# Mutating an antibody Fv against a bacterial DUF86 domain-containing protein

Target, a bacterial DUF86 domain-containing protein: MRPEARTYLWEAAEAAKLAYAFARERSLTEFSSDILVRSAVERQLGILGEALNRLRRIDPGVADRVPNLARIVGMRNLLAHEYGDIDTEIVWRAATTDMTALISVLGAMLGEP

Starting Fv, numbered sequentially along each chain (H: heavy, L: light; target residues have no prefix): VH: QVQLQESGPGLVKPSQTLSLTCSFSGFSMSISYVIVGWIRQPSGKGLEWLAYIRGSGITAYNPSLKSRLTISKDTSKNQVSLKITSVTAADTAVYFCARDQFGIFYYWGQGTLVTVSS VL: DIQMTQSTSSLSASVGDRVTITCRASQRIDIFVAWYQQKPGKAVKLLIYYADYLQSGVPSRFSGSGSGTDYTLTISSLQQEDFATYFCQQDLYLPYTFGQGTKLEIK

In silico complex, binder last:
Amino acid sequence: MRPEARTYLWEAAEAAKLAYAFARERSLTEFSSDILVRSAVERQLGILGEALNRLRRIDPGVADRVPNLARIVGMRNLLAHEYGDIDTEIVWRAATTDMTALISVLGAMLGEP
Amino acid sequence: QVQLQESGPGLVKPSQTLSLTCSFSGFSMSISYVIVGWIRQPSGKGLEWLAYIRGSGITAYNPSLKSRLTISKDTSKNQVSLKITSVTAADTAVYFCARDQFGIFYYWGQGTLVTVSS
Amino acid sequence: DIQMTQSTSSLSASVGDRVTITCRASQRIDIFVAWYQQKPGKAVKLLIYYADYLQSGVPSRFSGSGSGTDYTLTISSLQQEDFATYFCQQDLYLPYTFGQGTKLEIK
């Protein structure tokens, strides 16, 4: 694996774990009403999507192994735009329901030589 | 191949400062996300995480010991150091350094015994 | 702090046995459990991470399972070299915390 690809995987894994850790202690209702936590989660999802986008550009073969990469990068693009409010349930679900599988795969990839 | 090795004083008197060094090979702390941590094991007891340091210099400490711990690195020497101030008999343990990856300790040193005794 | 509890401190078994070691977390930690093997005079060895992922170079007779708060390490057919102390560890929140250990001994 190229050193740059490994760096982007590390960035993605950390952001994913932080987004999950921040969001998992809150119900959707609590998450929706807490601008501080929502902002923190959205930032980590943005960092995650950017790292995976850079990974895809420099090493498509490694990127193909990341589940739901296009969806995650798409989430980053939506979070970066100001043309409308993103649905807080979509953000919460991305950070909670989908995140543990991603973290597991990224961790396994980082454990390879 | 990743290898880590601890070195320390063996014996330290109470109230003194315990200084430990982790020397490693097969990776570099010049990479900002690389993490080295310290874990200890008192005789016949479980493992206790103490601290980590990242290649970026960011640190974290176990809150139960935070006021007594200092972790630092020397990137050019491939070394990480831990200091514990004001030691007591409760600090007697085998001390391990390990490569930490988001709280998973992939590679460990063999440990070094430190005894705190008058 | 999250407490990790291994209720069995010592377990006796014979070569060829199926062995299960258990660990309970004081709160939900989902997949964020690792398992380690410790032998006297040797470096601690990572076996399992994220509850059920096998570390490279670890024999396939080792497996992990569990979710929520209850986790197990299973050795499907015990070998002579597997007699050791086994620790679980949570990696979700700082400080990282370990179980007390389960010593696996020759019966």

All structures and effects on binding were computed, not measured, and each outcome reflects how a structure prediction model judged the interface.

## Round 1: L:Y53→F/L:D91→L

The double mutant ranked worse than the starting design. Originally, L:Y53 in CDR-L2 lay against S104 and A108, and L:D91 in CDR-L3 had a backbone hydrogen bond with K17. The variant could not be placed reliably on the target, so the cost could not be traced to either the lost hydroxyl or the lost charge.

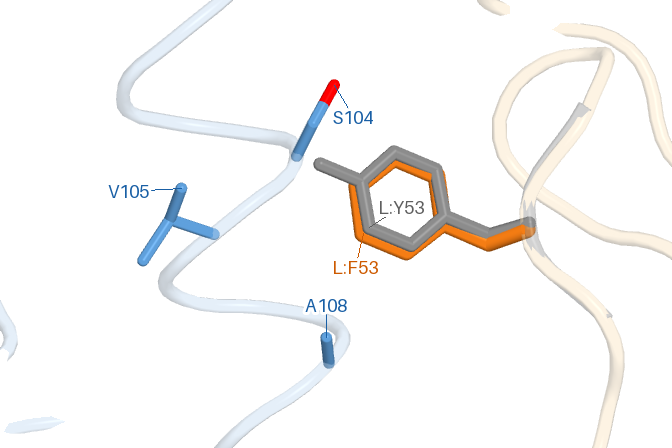
L:Y53→F overlaid on the earlier pose near S104, V105 and A108, with the old side chain gray, the new one orange and target residues blue. Only one of the repeated predictions is pictured each time, with dashes for its possible hydrogen bonds; some don't hold up in repeat predictions, and the text doesn't count them.

## Round 2: H:F102→L

Predicted affinity rose sharply, making this the best design so far. Like phenylalanine, the CDR-H3 leucine nestled against W10, A13 and E14 and made a backbone hydrogen bond with K17, although L:L92 lost contact with Y20. No new contact explained the gain; a smaller, branched side chain may simply have fitted this helical surface better than a ring.

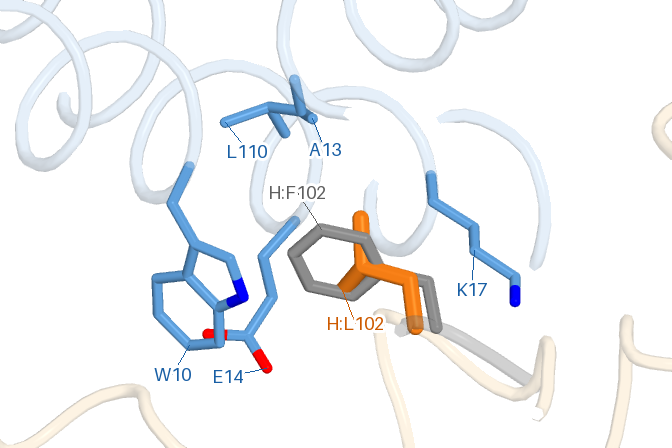
H:F102→L beside W10, A13, E14 and K17.

## Round 3: L:R28→N

This variant scored below the best design so far. Asparagine in CDR-L1 removed a positive charge near R24, kept the backbone hydrogen bond and added hydrogen bonding of its own to that residue. However, the salt bridge between L:D30 and R24 disappeared, which may have outweighed those benefits.

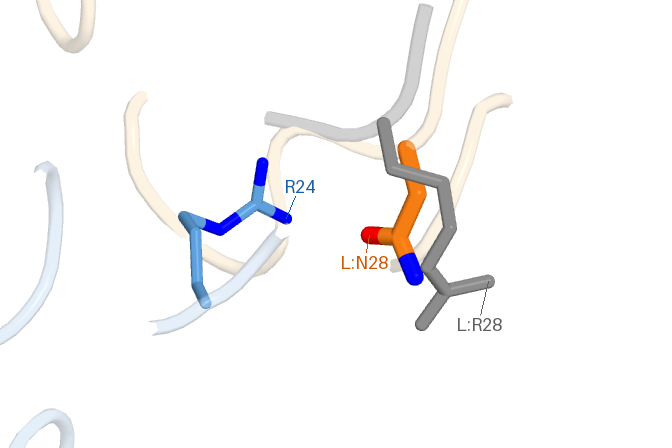
L:R28→N next to R24.

## Round 4: L:R28→K/L:Y50→R

Computed binding went down, and the pair was dropped. Lysine preserved the backbone hydrogen bond with R24. In CDR-L2, arginine gave up the tyrosine's contacts with I103 and S104 and brought a positive charge close to K17, a plausible but unisolated cause of the decline. Meanwhile, W10 gained contact with H:Q101 and lost it with H:R54.

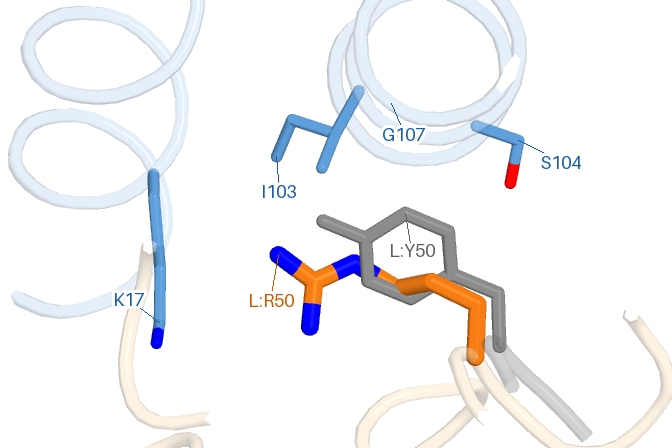
L:Y50→R among K17, I103, S104 and G107.

## Round 5: L:I31→L

The mutant ranked far worse than the best design so far. The CDR-L1 isoleucine had rested on T100, whereas leucine only grazed it, and a new contact between H:Y33 and R6 did not compensate. Because the side chains are isomers, branching near the backbone probably mattered more than hydrophobicity alone.

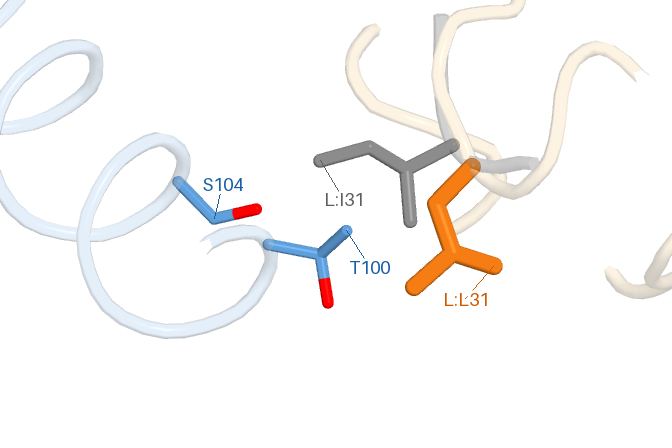
L:I31→L beside T100 and S104.

## Round 6: H:Y33→L

Predicted affinity fell steeply, so tyrosine stayed. This CDR-H1 residue had leaned against T7 and W10, but the leucine variant yielded no trustworthy binding geometry. The broad aromatic ring may have helped anchor the heavy chain.

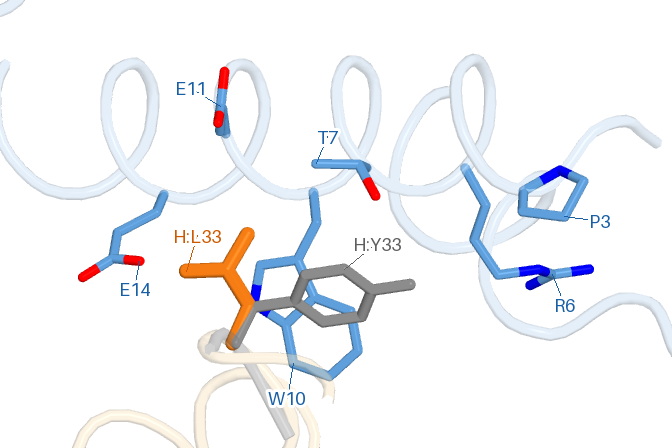
H:Y33→L near R6, T7 and W10.

## Round 7: H:M29→L/L:Y53→R

This pair was predicted to bind far better, and both mutations were carried forward. L:R53 retained the tyrosine's contacts with S104 and A108 and its hydrogen bond to S104, and also bonded to the S104 backbone. Elsewhere, L:D30 settled against Y20. Neither H:M29 nor H:L29 engaged the target consistently, so the long, hydrogen-donating arginine offered the more visible explanation, though this round did not separate the mutations.

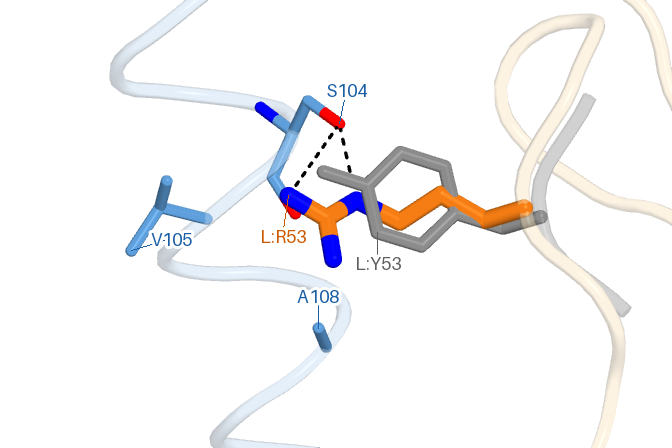
L:Y53→R alongside S104, V105 and A108.

## Round 8: H:Y33→Q/L:R53→F

The combination scored far below the new best design so far. It removed the ring that had covered T7 and W10, along with the side chain that hydrogen-bonded to S104. Either loss could have hurt, but the modelled complex was too uncertain to show the new contacts.

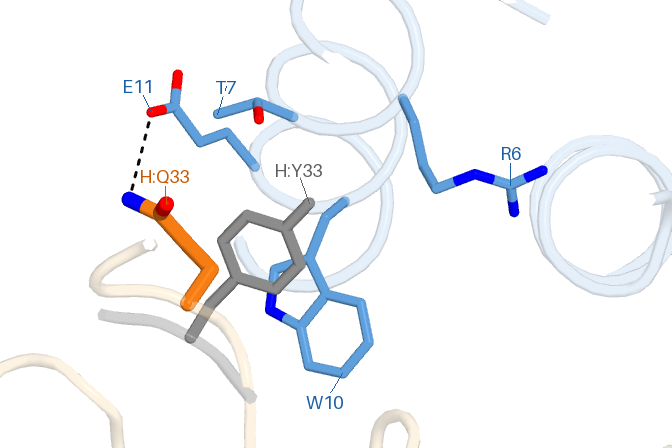
H:Y33→Q near R6, T7, W10 and E11.

## Round 9: H:R54→Y/H:Q101→Y

Computed binding dropped greatly, and neither tyrosine was kept. H:R54 in CDR-H2 had touched W10 and formed a salt bridge with E14; tyrosine offered only a hydrogen bond to E14. In CDR-H3, H:Q101 had skimmed L110 and G111, while its replacement met W10. Losing the charge pair was a likely cost, although added bulk in CDR-H3 may have contributed.

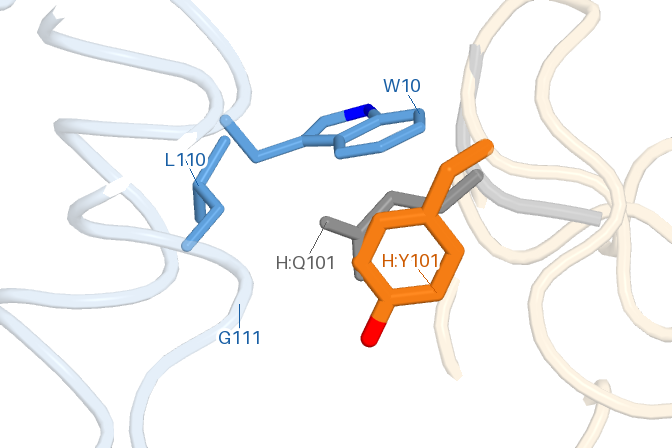
H:Q101→Y with W10, L110 and G111.

## Round 10: L:I29→L

The ranking was essentially unchanged, and the mutation was not adopted. Both side chains merely brushed R24, and the neighboring L:I31 picked up contact with I103. This peripheral CDR-L1 position appeared to tolerate the swap that had been costly at L:I31.

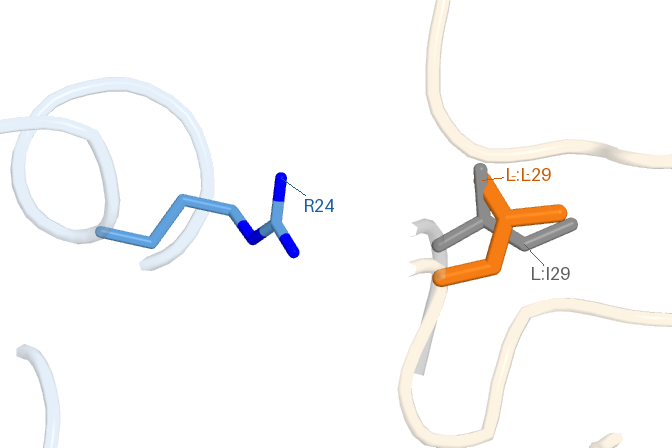
L:I29→L near R24.

## Round 11: H:L102→F/L:R53→Y

Restoring these starting residues ranked far worse than the best design so far. Phenylalanine reached the same target residues as leucine, while tyrosine stayed against S104 and A108 without arginine's hydrogen bonds. L:D30 also stopped resting on Y20. H:L29 was still present, so it could not sustain the earlier gains by itself.

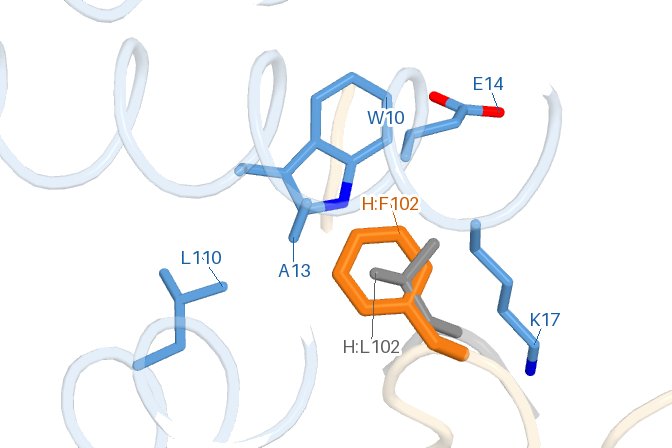
H:L102→F beside W10, A13, E14 and K17.

## Round 12: L:R53→T

Predicted affinity fell a long way, and arginine was retained. Threonine hardly reached S104, losing both the hydrogen bonding there and the A108 contact. This single mutation showed that the position mattered, and suggested that polarity was of little use without sufficient length.

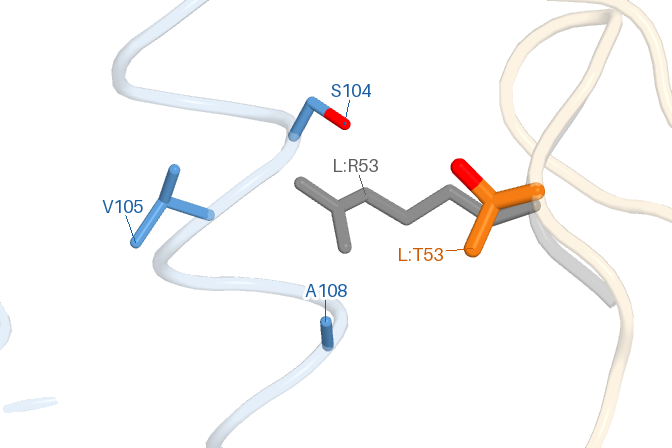
L:R53→T facing S104, V105 and A108.

## Round 13: L:I31→Y/L:Y93→F

The variant was predicted to bind far worse and was set aside. L:I31 had fitted against T100 and S104, but the larger tyrosine made only glancing contact with T100. In CDR-L3, phenylalanine lay against A21 and R24, lacking the hydrogen bonds that L:Y93 had made to R24, E25 and the A21 backbone.

L:R53 also lost its bond to the S104 backbone. A new hydrogen bond from L:Q27 to R24, and contacts of L:Y50 with G107 and L:L92 with Y20, did not make up the difference. Either mutation could have been responsible.

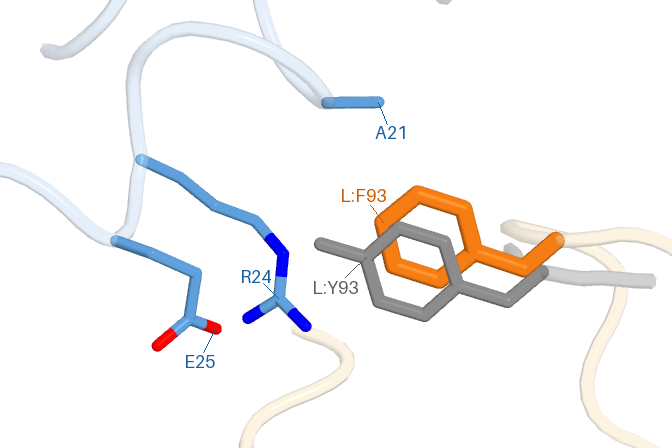
L:Y93→F near A21, R24 and E25.

## Round 14: H:L102→Y/L:Y49→T

This pair scored far below the best design so far. H:Y102 held on to E14 and the backbone bond with K17 but lost leucine's contacts with W10 and A13. Shortening the framework residue L:Y49 removed its contact with A108.

Elsewhere, H:Y106 met G111 and L:Y50 met G107, while L:D30 no longer lay against Y20 and L:Y93 lost its bond to the A21 backbone. The result was consistent with rings fitting poorly in place of H:L102, although the framework change confounded it.

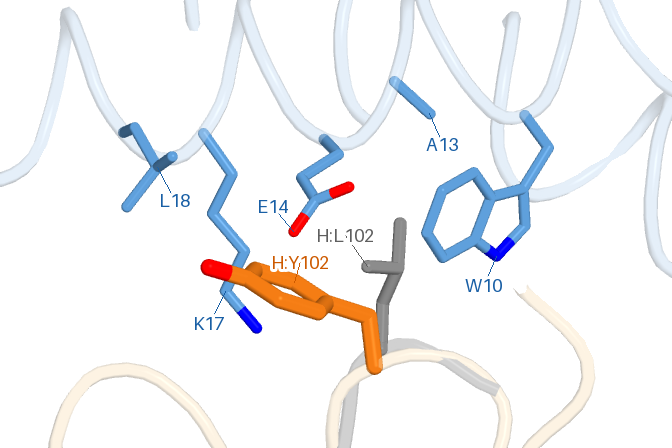
H:L102→Y among W10, A13, E14 and K17.

## Round 15: H:D100→E/H:I104→T

Computed binding went down, so both mutations were discarded. Neither CDR-H3 position had a stable contact with the target before or after. L:Y93 moved against A21 but lost its hydrogen bond to E25, and L:D30 lost its close fit with Y20. The effect was presumably indirect, perhaps through loop shape.

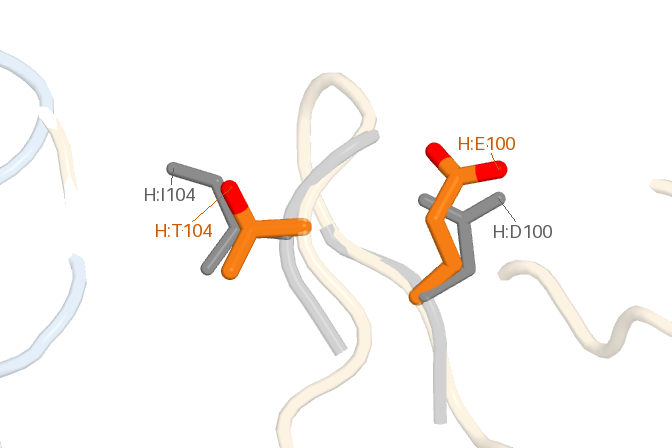
H:D100→E/H:I104→T, with no target residue near enough to be drawn.

## Round 16: H:I35→T/L:L94→I

The pair ranked better than the best design so far and was kept. These positions, in CDR-H1 and CDR-L3, made no persistent contact with the target in either form. The contacts did not explain the gain, and neither mutation could be credited alone.

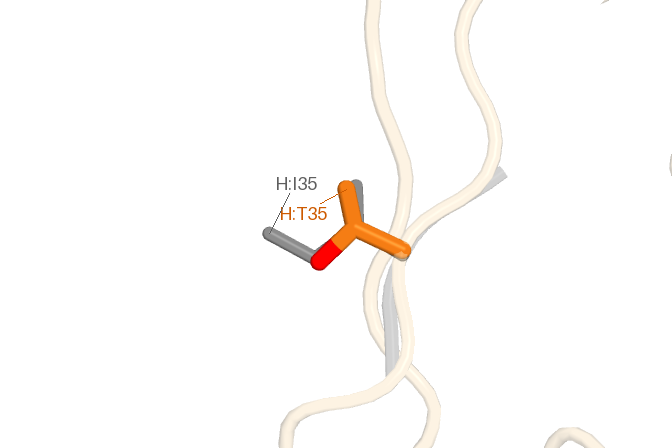
H:I35→T, with no target residue close enough to appear.

## The final design

The overall best design came from round 16 and carried H:M29→L/H:I35→T/H:F102→L/L:Y53→R/L:L94→I. It ranked far better than the start, and its interface was predicted with confidence.

Final sequence: VH: QVQLQESGPGLVKPSQTLSLTCSFSGFSLSISYVTVGWIRQPSGKGLEWLAYIRGSGITAYNPSLKSRLTISKDTSKNQVSLKITSVTAADTAVYFCARDQLGIFYYWGQGTLVTVSS VL: DIQMTQSTSSLSASVGDRVTITCRASQRIDIFVAWYQQKPGKAVKLLIYYADRLQSGVPSRFSGSGSGTDYTLTISSLQQEDFATYFCQQDLYIPYTFGQGTKLEIK

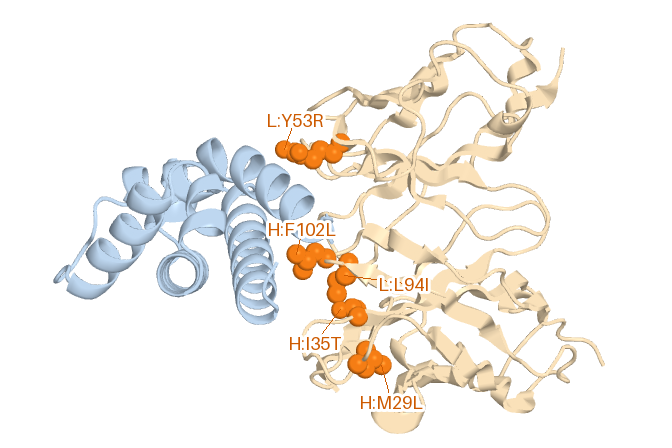
The final complex, with the target pale blue, the binder pale orange and side chains that differ from the start as orange spheres.

## What the predictions favored

Along the target helix bearing T7, W10, A13 and E14, the predictions favored a compact aliphatic side chain at H:102, where leucine clearly outranked phenylalanine. They also favored tyrosine at H:33 and, on evidence from a double mutant, arginine at H:54 opposite E14.

Along the helix from T100 to A108, they favored β-branched isoleucine at L:31 and a long hydrogen-bond donor, arginine, at L:53. Tyrosines at L:49 and L:50 covered the same face, though each was replaced only alongside another mutation. The untested L:F32 bridged the helices through K17, Y20 and I103. Around Y20 to E25, the best design kept hydrogen bonds from L:R28, L:D30 and L:Y93.

The clearest things to avoid were leucine at H:33 or L:31, a ring at H:102, threonine at L:53 and, less severely, asparagine at L:28. Paired mutations also argued against a positive charge at L:50 near K17 and against removing the L:Y93 hydroxyl. Positions without direct target contact moved predicted affinity in both directions, so even conservative changes there could not be assumed neutral.